Designing a nanobody against a core-binding domain protein

The target is a core-binding (CB) domain-containing protein from Eubacteriales.

Target sequence: MIKSDDMTVNKLIEQYLDLKTNLAVSTKENYTHIYEKNIKDTKLGKSKVKDIKKMDIQAFYAYLFTKRNFCRGTIQLYQNILFPAFQMAVDNDIIRKNPCNGCMKEYTRGSMSSTKYPLWILGLKN

Starting nanobody, numbered sequentially rather than by an antibody scheme: QVQLQESGGGLVQAGGSLRLSCAASGSIADFDWVGWYRQAPGKQREFVAISVSDDPSYAGSVKGRFTISRDNAKNTVYLQMNSLEPEDTAVYYCNVLKNRKEYWGQGTQVTVSA

In silico complex, binder last:
């Protein structure tokens, strides 16, 4: 039985990628580099799996969208890593509910829409 | 359904530079990632670089010498290779993800002479 108190999101993702047999070697390697670049050193990555709420995932995607200027398709790529990793945690009774559920819908419904903050509101005019 | 065509390979002396191109048959703005792998004779294909929304990652052996980039208007992905070493000799393959499917080009040969 995996001890849920100590499992971090980083460890969960690493175990998921290591155990996934139906991904091509290149896909695993590409996902590993993406994870190492933009998840591993973050608050999300270092947090305990059992402490993660939907709002934490939403905040991470909002950061990617607003601060990193990543498009929706790129955020979907991060969802494609995180969702099955957290589903593995659900399937192993580490958590009861996948916090990634619905995170792309709530994001899409304008929680961090760029149309809320046009440049003239921010005082940037040239 | 995605077709990729690499070009720009060739013979170069150590210390030289090459720029590889990968032309795509569709809009590269739609790709979830773009990347490069290489395969030297008798070795397994190995990771070189990946870019997600122009946020690149590199293999340690090429970091600082290679730069991945893209030009969405030309539907082309680039790999700028500087300070080339004989160990960089390989067939270089373009790699992309679209709609959860990976696609590969046919490869272009890069040969670095001592």
């Amino acid at each position: 039985m995996i001890k849920s108190d100590d499992m971090t999101v980083n460890k969960l993702i690493e175990q998921y990628l290591d155990l996934k047999t139906n991904l091509a070697v290149s896909t695993k390697e590409n996902y590993t580099h993406i994870y190492e670049k933009n998840i591993k050193d973050t608050k999300l990555g270092k947090s305990k799996v059992k402490d993660i709420k939907k709002m934490d995932i939403q905040a991470f995607y909002a950061y990617l969208f607003t601060k990193r200027n990543f498009c929706r398709g790129t955020i979907q790529l991060y969802q494609n890593i995180l969702f099955p990793a957290f589903q593995m945690a659900v399937d192993n009774d580490i958590i009861r509910k996948n916090p990634c559920n619905g995170c792309m819908k709530e994001y899409t419904r304008g929680s961090m829409s760029s149309t809320k903050y046009p440049l003239w509101i921010l005082g940037l005019k040239n | 359904q995605v077709q990729l065509q690499e070009s720009g390979g060739g013979l170069v002396q150590a210390g030289g530079s090459l720029r590889l191109s990968c032309a795509a048959s569709g809009s590269i703005a739609d790709f979830d990632w773009v990347g490069w792998y290489r395969q030297a004779p008798g070795k397994q294909r190995e990771f070189v670089a990946i870019s997600v929304s122009d946020d690149p990652s590199y293999a340690g052996s090429v970091k600082g010498r290679f730069t991945i980039s893209r030009d969405n208007a030309k539907n082309t992905v680039y790999l700028q290779m500087n300070s080339l070493e004989p160990e960089d000799t390989a067939v270089y393959y373009c790699n992309v993800l679209k709609n959860r499917k990976e696609y590969w080009g046919q490869g272009t040969q890069v040969t670095v002479s001592a």

All structures and binding outcomes described here are computed predictions, not measurements.

The first candidate carries Pro56→Tyr in the binder's CDR2, and computation predicts that it strengthens binding. Proline and tyrosine both hydrogen-bond to target Lys37 through the backbone, so a new side-chain contact does not explain the gain. Nearby, binder Asp54 gains a salt bridge to target Arg68 while binder Asp55 loses one to target Lys37, which suggests that the loop settles differently without the rigid proline. This candidate becomes the incumbent, the best design so far, on which further substitutions are made.

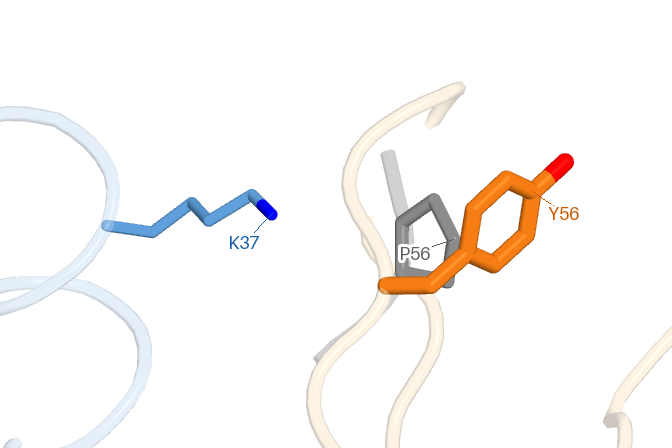
Pro56→Tyr beside target Lys37, with the old side chain in gray, the new one in orange and the target residue in blue. Here and below, any dashes link polar atoms that lie close in one sampled model; the text goes by what most predictions agree on, which may be fewer bonds.

Asp32→Glu/Asp54→His, in CDR1 and CDR2 respectively, makes the nanobody a better predicted binder. At position 32, aspartate rests against target Leu77, whereas glutamate only grazes Leu77 and Gly73. At position 54, histidine gives up the salt bridge to target Arg68, hydrogen-bonds to that residue's backbone and packs against target Phe70. A ring that can both pack and hydrogen-bond plausibly suits this site, although the effects of the two substitutions cannot be separated. Both are carried forward.

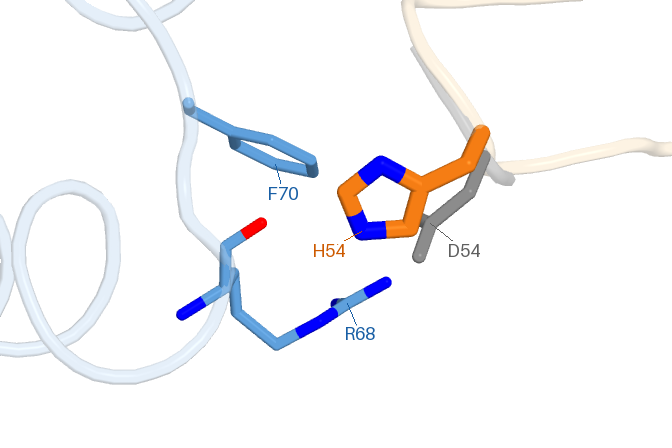
Asp54→His with target Arg68 and Phe70.

The model indicates that Ile50→Ser/Ser57→Gln, both in CDR2, greatly weakens the interface. In the incumbent, binder Ile50 lies against target Asn30 and binder Ser57 against target His33. The candidate cannot be placed reliably on the target, so its contacts are unknown. Serine removes much of the nonpolar bulk at position 50 and glutamine lengthens the side chain at 57, and either could be responsible. Neither is kept.

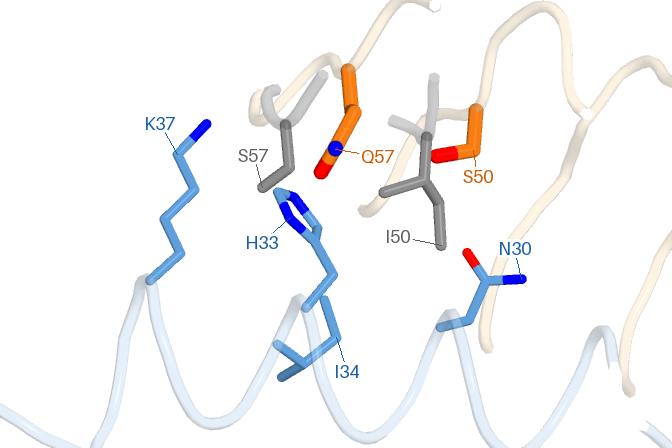
Ile50→Ser/Ser57→Gln near target Asn30, His33, Ile34 and Lys37.

With Ser53→Arg/Asp55→Ser in CDR2, predicted binding deteriorates sharply. Binder Ser53 ordinarily touches target Phe70, while binder Asp55 packs against target Lys37, hydrogen-bonds to Asn38 and forms a salt bridge with Arg68. No dependable arrangement of the complex emerges after the change. Removing an acid and adding a base beside the target's lysine and arginine probably spoils the charge match, though the blame cannot be apportioned. The incumbent stands.

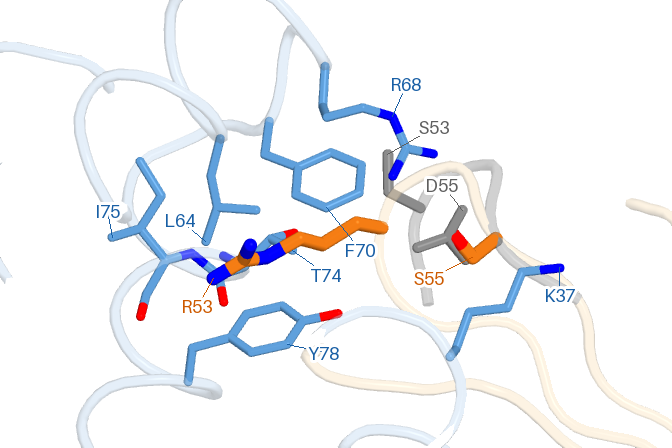
Ser53→Arg/Asp55→Ser laid onto the incumbent's pose, with target residues including Lys37, Arg68, Phe70 and Thr74.

Against the incumbent, the Ser57→Glu candidate loses heavily on predicted affinity. The small CDR2 serine sits against target His33, and with glutamate the binder's position becomes uncertain. Burying a carboxylate costs favorable interactions with water, so the charge may be poorly accommodated here, but there are no reliable contacts to confirm this. Serine stays.

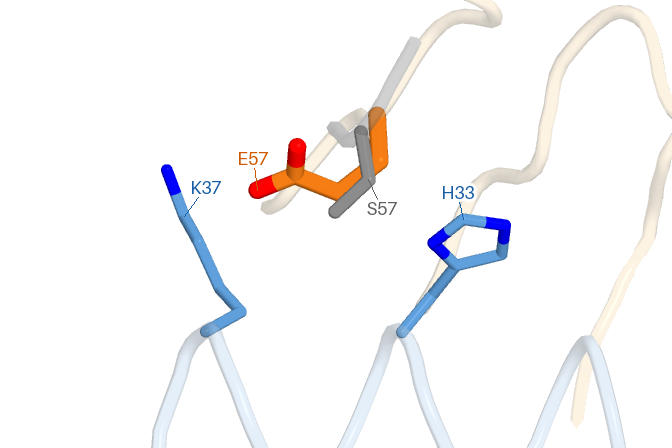
Ser57→Glu beside target His33 and Lys37.

Bearing His54→Phe in CDR2, the binder is expected to hold the target less strongly. Histidine hydrogen-bonds to the backbone of target Arg68 and packs against Phe70, whereas phenylalanine only skims target Arg68, Asn69 and Phe70. A hydrogen bond gained between binder Ser53 and target Thr74 does not make up the difference. Since both rings are aromatic, the comparison suggests that histidine's polar nitrogens matter, and histidine is retained.

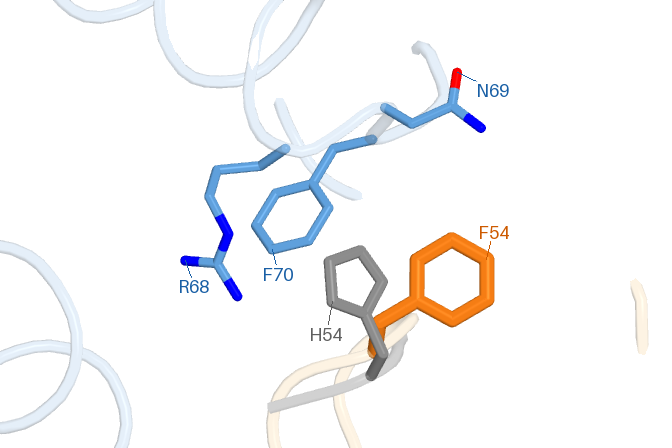
His54→Phe with target Arg68, Asn69 and Phe70.

In the calculations, Asp55→Tyr is predicted to weaken binding severely. This CDR2 aspartate engages target Lys37, Asn38 and Arg68, and the tyrosine candidate finds no well-defined placement. A large neutral ring cannot reproduce the salt bridge to the arginine. Together with the earlier pair that put serine here, the result points to a need for a compact, negatively charged side chain. Aspartate remains.

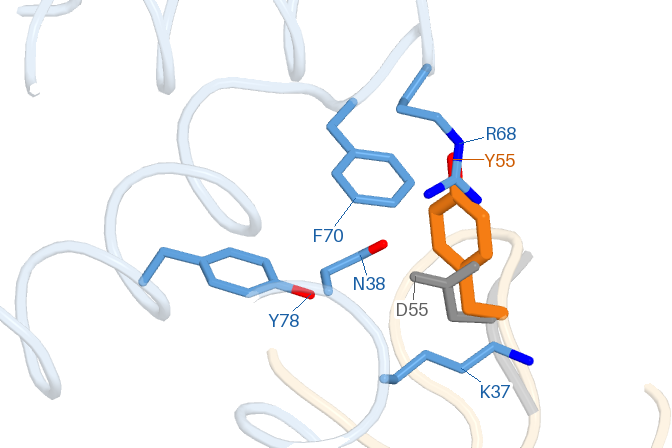
Asp55→Tyr superimposed on the incumbent's pose, with target Lys37, Asn38, Arg68, Phe70 and Tyr78.

Ile50→Leu/Glu102→Leu, in CDR2 and CDR3, makes the nanobody a far worse binder in the prediction. Leucine at 50 still meets target Asn30, but leucine at 102 scarcely reaches target Ser26 and Thr27, to which glutamate hydrogen-bonds. In the binder's framework, Tyr37 loses its hydrogen bond to the target Ser26 backbone and its packing with Asn30, and binder Phe47 parts from target Glu29. Meanwhile binder Ala29 picks up target Cys71 and Gly73, and binder Asp30 pairs with target Arg72. The binder appears to shift, perhaps for want of a polar anchor, although either substitution could contribute. Both are discarded.

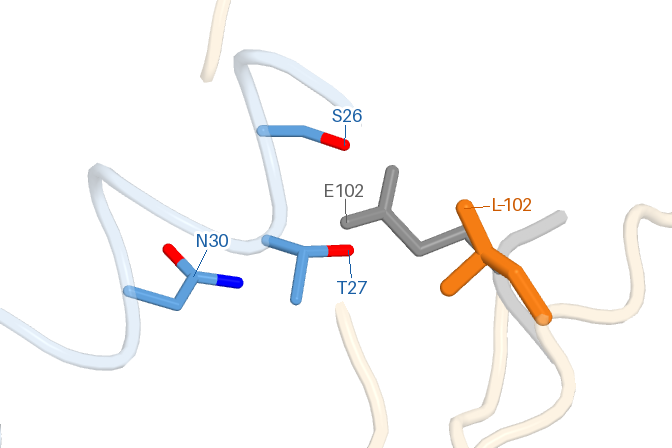
Glu102→Leu near target Ser26, Thr27 and Asn30.

According to the model, Ile50→Pro weakens the interface substantially. Isoleucine packs against target Asn30, while the proline candidate yields no trustworthy complex. Proline restricts the backbone and lacks an amide hydrogen, so it may distort the start of CDR2 as well as remove isoleucine's packing surface. The incumbent is unchanged.

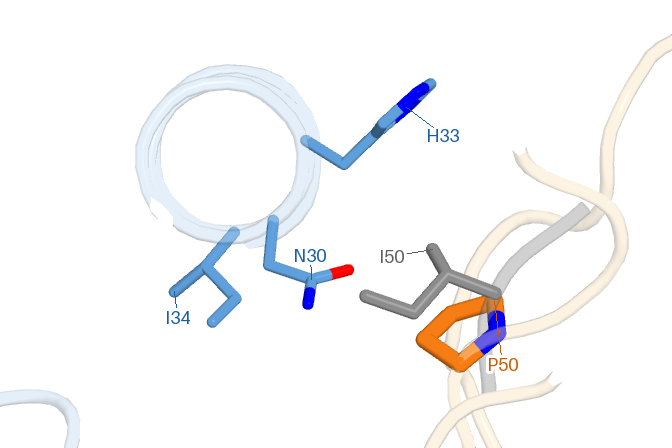
Ile50→Pro with target Asn30, His33 and Ile34.

For Trp33→Glu in CDR1, the forecast is that binding deteriorates drastically. The tryptophan spreads across target Thr27, Asn30, Tyr31, Ile34 and Leu77, a helical surface with considerable nonpolar character. With glutamate, the model cannot settle where the binder sits. A smaller, charged side chain presumably cannot cover this patch as the broad indole ring does, and tryptophan is kept.

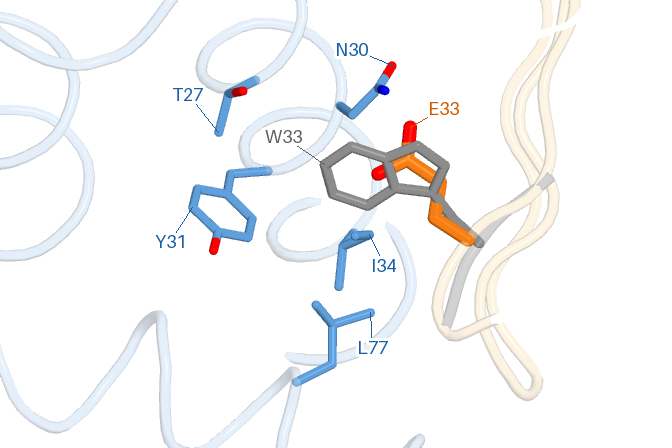
Trp33→Glu laid onto the incumbent's pose, among target Thr27, Asn30, Tyr31, Ile34 and Leu77.

Against the incumbent, the Ser53→Glu candidate wins on predicted affinity. Serine at this CDR2 position simply touches target Phe70. Glutamate preserves that contact, packs against target Cys71, and hydrogen-bonds to the Cys71 backbone and to target Thr74. Binder Asp55 also comes to rest on target Phe70. The longer side chain seems to bring a hydrogen-bond acceptor within reach of the target's donors, a role that the arginine in the earlier pair could not fill. Glu53 joins the incumbent.

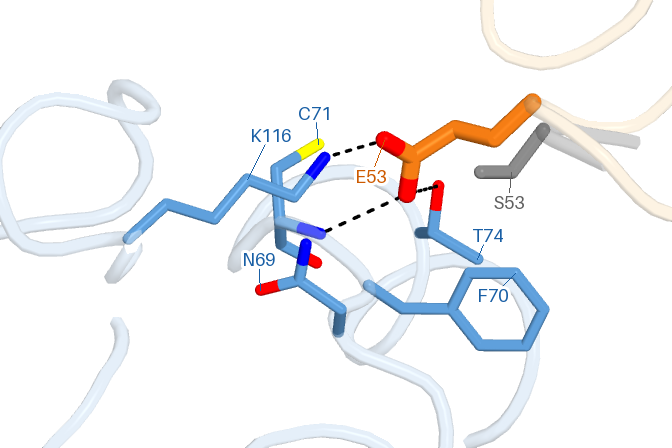
Ser53→Glu with target residues including Asn69, Phe70, Cys71 and Thr74.

Bearing Asn95→Asp in CDR3, the binder is predicted to bind much less strongly. Both side chains hydrogen-bond to target Asn30, and the only contact lost is between binder Ser57 and target His33, so the contacts do not explain so large a drop. Because the two residues are almost the same shape, the added charge or the missing amide donor is a likely cause. Asparagine stays.

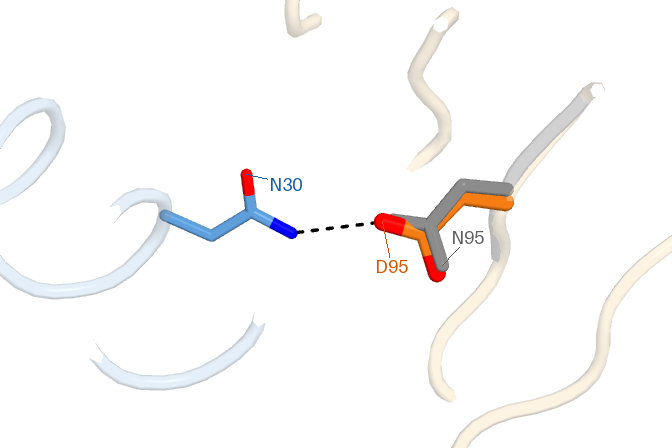
Asn95→Asp beside target Asn30.

In the calculations, Arg100→Phe in CDR3 is predicted to strengthen binding. Arginine lies against target Asn80, whereas phenylalanine settles onto Gln76 and Leu77 of the same helix. The gain comes despite some lost packing, between binder Glu53 and target Cys71, binder Asp55 and target Phe70, and binder Glu102 and target Thr27. An aromatic face probably covers the nonpolar leucine better than a flexible, charged chain can. Phe100 is carried forward.

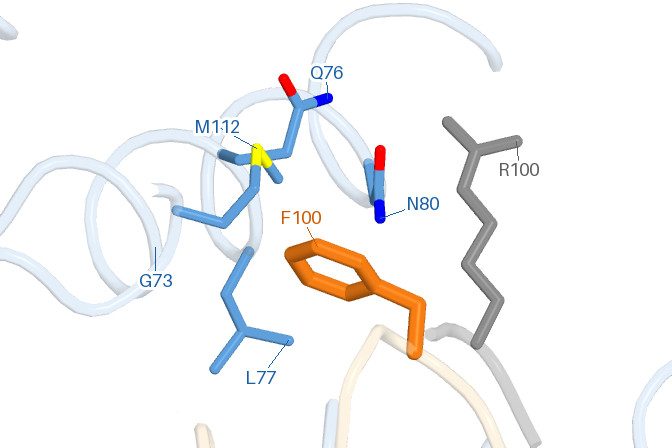
Arg100→Phe with target residues including Gln76, Leu77 and Asn80.

Val52→Leu in CDR2 makes the nanobody a much poorer predicted binder. Either residue contacts target Ile34 and Leu77, but the neighbors change. Binder Glu53 loses its packing with target Thr74 and binder Ser57 with target His33, while binder Asp55 regains target Phe70. The longer leucine may push the loop out of a close fit, though these modest shifts only partly account for the size of the loss. Valine is retained.

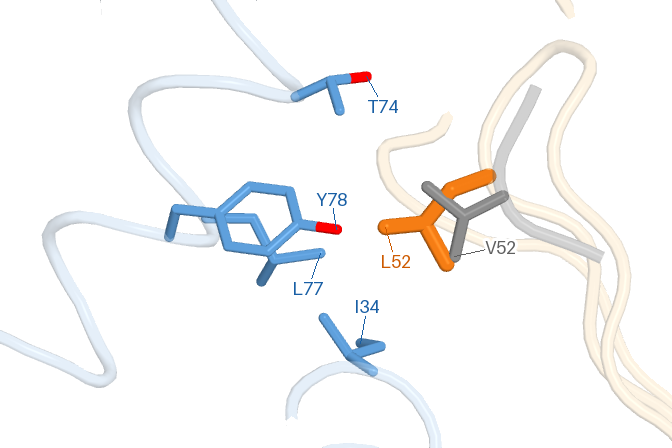
Val52→Leu among target Ile34, Thr74, Leu77 and Tyr78.

The model finds that Ser57→Met leaves the interface about as strong as before. Methionine extends from CDR2 to target Ile34 and Lys37 as well as serine's partner, His33. However, binder Tyr56 loses its backbone hydrogen bond to target Lys37, and the packing of binder Glu53 moves from target Thr74 to Cys71 as binder Val52 takes up Thr74. Gains and losses apparently cancel. That a long neutral chain is tolerated suggests that glutamate's difficulty here lies in its charge more than its length. The incumbent keeps serine.

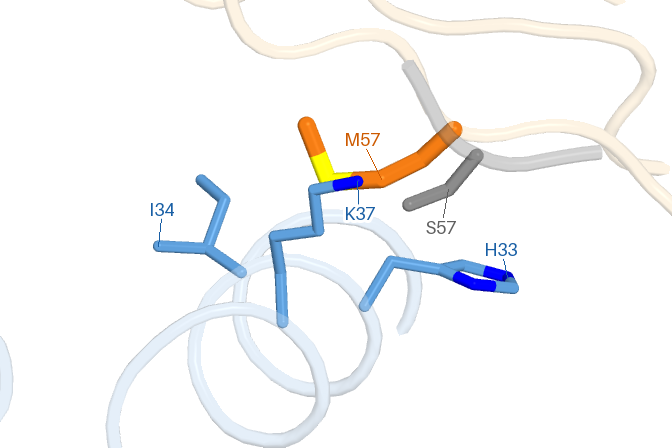
Ser57→Met beside target His33, Ile34 and Lys37.

With Phe100→Tyr in CDR3, predicted binding holds roughly steady. Tyrosine covers target Gln76 and Leu77 as phenylalanine does, and adds a hydrogen bond to the backbone of target Gly73. That bond may do no more than repay the cost of taking the hydroxyl out of water, leaving the shared ring as the useful feature. Phenylalanine remains in place.

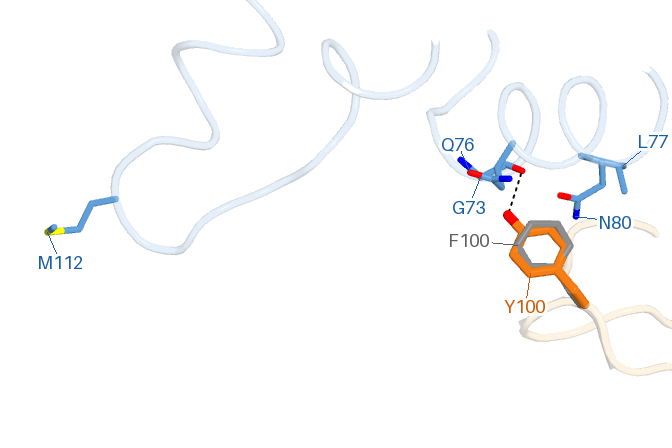
Phe100→Tyr with target residues including Gly73, Gln76 and Leu77.

Against the incumbent, the Ile50→Val candidate loses on predicted affinity. Isoleucine in CDR2 now touches both Asn30 and Ile34 of the target, and valine, shorter by a carbon, reaches only Asn30. Binder Val52 gains packing with target Thr74, while binder Glu53 exchanges its packing there for target Cys71. The lost nonpolar contact is the simplest explanation, and the other replacements at position 50 are also consistent with a site that prefers isoleucine's particular shape. Isoleucine is kept.

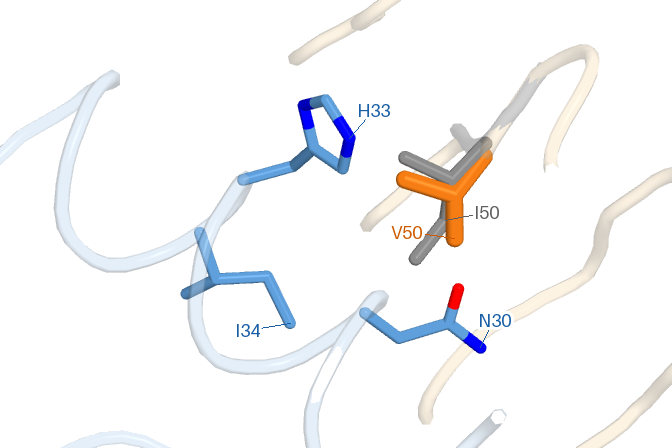
Ile50→Val near target Asn30, His33 and Ile34.

Bearing Glu32→Trp in CDR1, the binder is expected to bind far less strongly. Glutamate makes only glancing contact with target Gly73 and Leu77, yet the tryptophan candidate has no convincing position on the target. Lost contacts hardly explain this. As the site accommodates both aspartate and glutamate, the indole may be too bulky, or the negative charge may be useful. Glutamate stays.

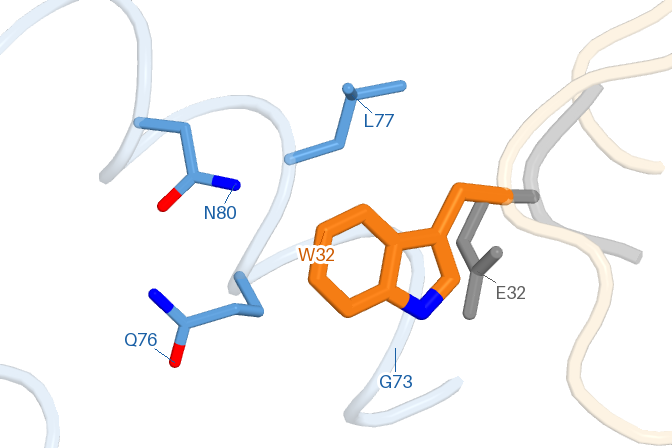
Glu32→Trp with target Gly73, Gln76, Leu77 and Asn80.

Computation predicts that Phe100→Leu in CDR3 weakens binding. Leucine leaves target Gln76 and Leu77 and lies against Asn80, as arginine does. With phenylalanine and tyrosine performing alike, the inference is that this site rewards a flat aromatic ring and that hydrophobicity alone is not enough. The substitution is not adopted.

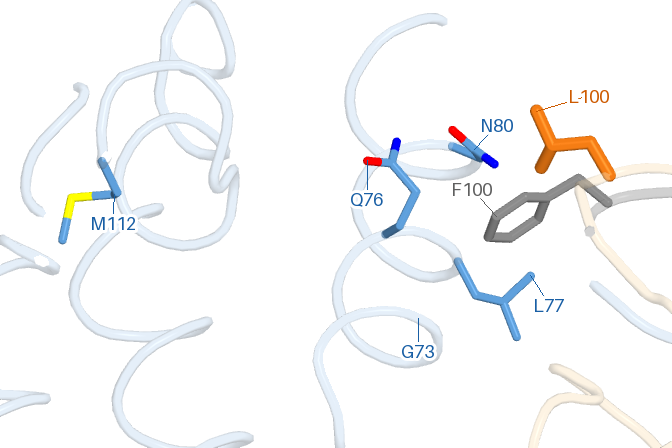
Phe100→Leu with target residues including Gln76, Leu77 and Asn80.

The best design overall carries Asp32→Glu/Ser53→Glu/Asp54→His/Pro56→Tyr/Arg100→Phe. It is predicted to bind far better than the starting nanobody, and its interface is modelled with confidence.

Final sequence: QVQLQESGGGLVQAGGSLRLSCAASGSIADFEWVGWYRQAPGKQREFVAISVEHDYSYAGSVKGRFTISRDNAKNTVYLQMNSLEPEDTAVYYCNVLKNFKEYWGQGTQVTVSA

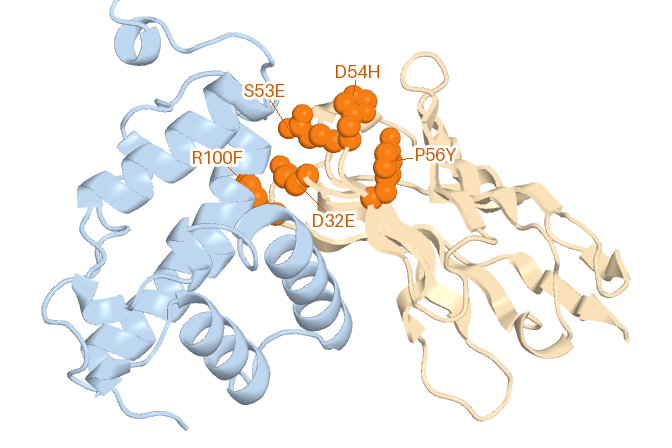
The whole final complex, with the target in pale blue, the binder in pale orange and the side chains that differ from the start as orange spheres.

Against this target, the predictions favor a closely fitted nonpolar center over the helical surface around target Asn30, Ile34 and Leu77. The binder supplies it with a broad tryptophan at 33, isoleucine at 50 and valine at 52, and even a small change of size at the last two is unfavorable. An aromatic ring at binder position 100, either phenylalanine or tyrosine, extends the cover over target Gln76 and Leu77.

Around that center, the predictions favor polar groups with specific partners. Binder Asp55 pairs with target Arg68 and Asn38, and binder Glu53 reaches target Thr74 and the Cys71 backbone. In the same binder loop, histidine is preferred to phenylalanine at 54 and tyrosine to proline at 56. Binder position 95 does better with a neutral amide than an acid facing target Asn30. Binder Glu102 hydrogen-bonds to target Ser26 and Thr27, though its value is tested only in a pair of substitutions. The binder's framework residues Tyr37, Phe47 and Trp104, never varied, complete the interface along the target helix from Ser26 to His33.

The changes to avoid in the binder, on these predictions, are an acid at 33, 57 or 95, loss of the acid at 55, tryptophan at 32, proline at 50 and leucine at 52 or 100. Extra contacts are not sufficient in themselves, since methionine at 57 and tyrosine at 100 each add some without improving predicted binding.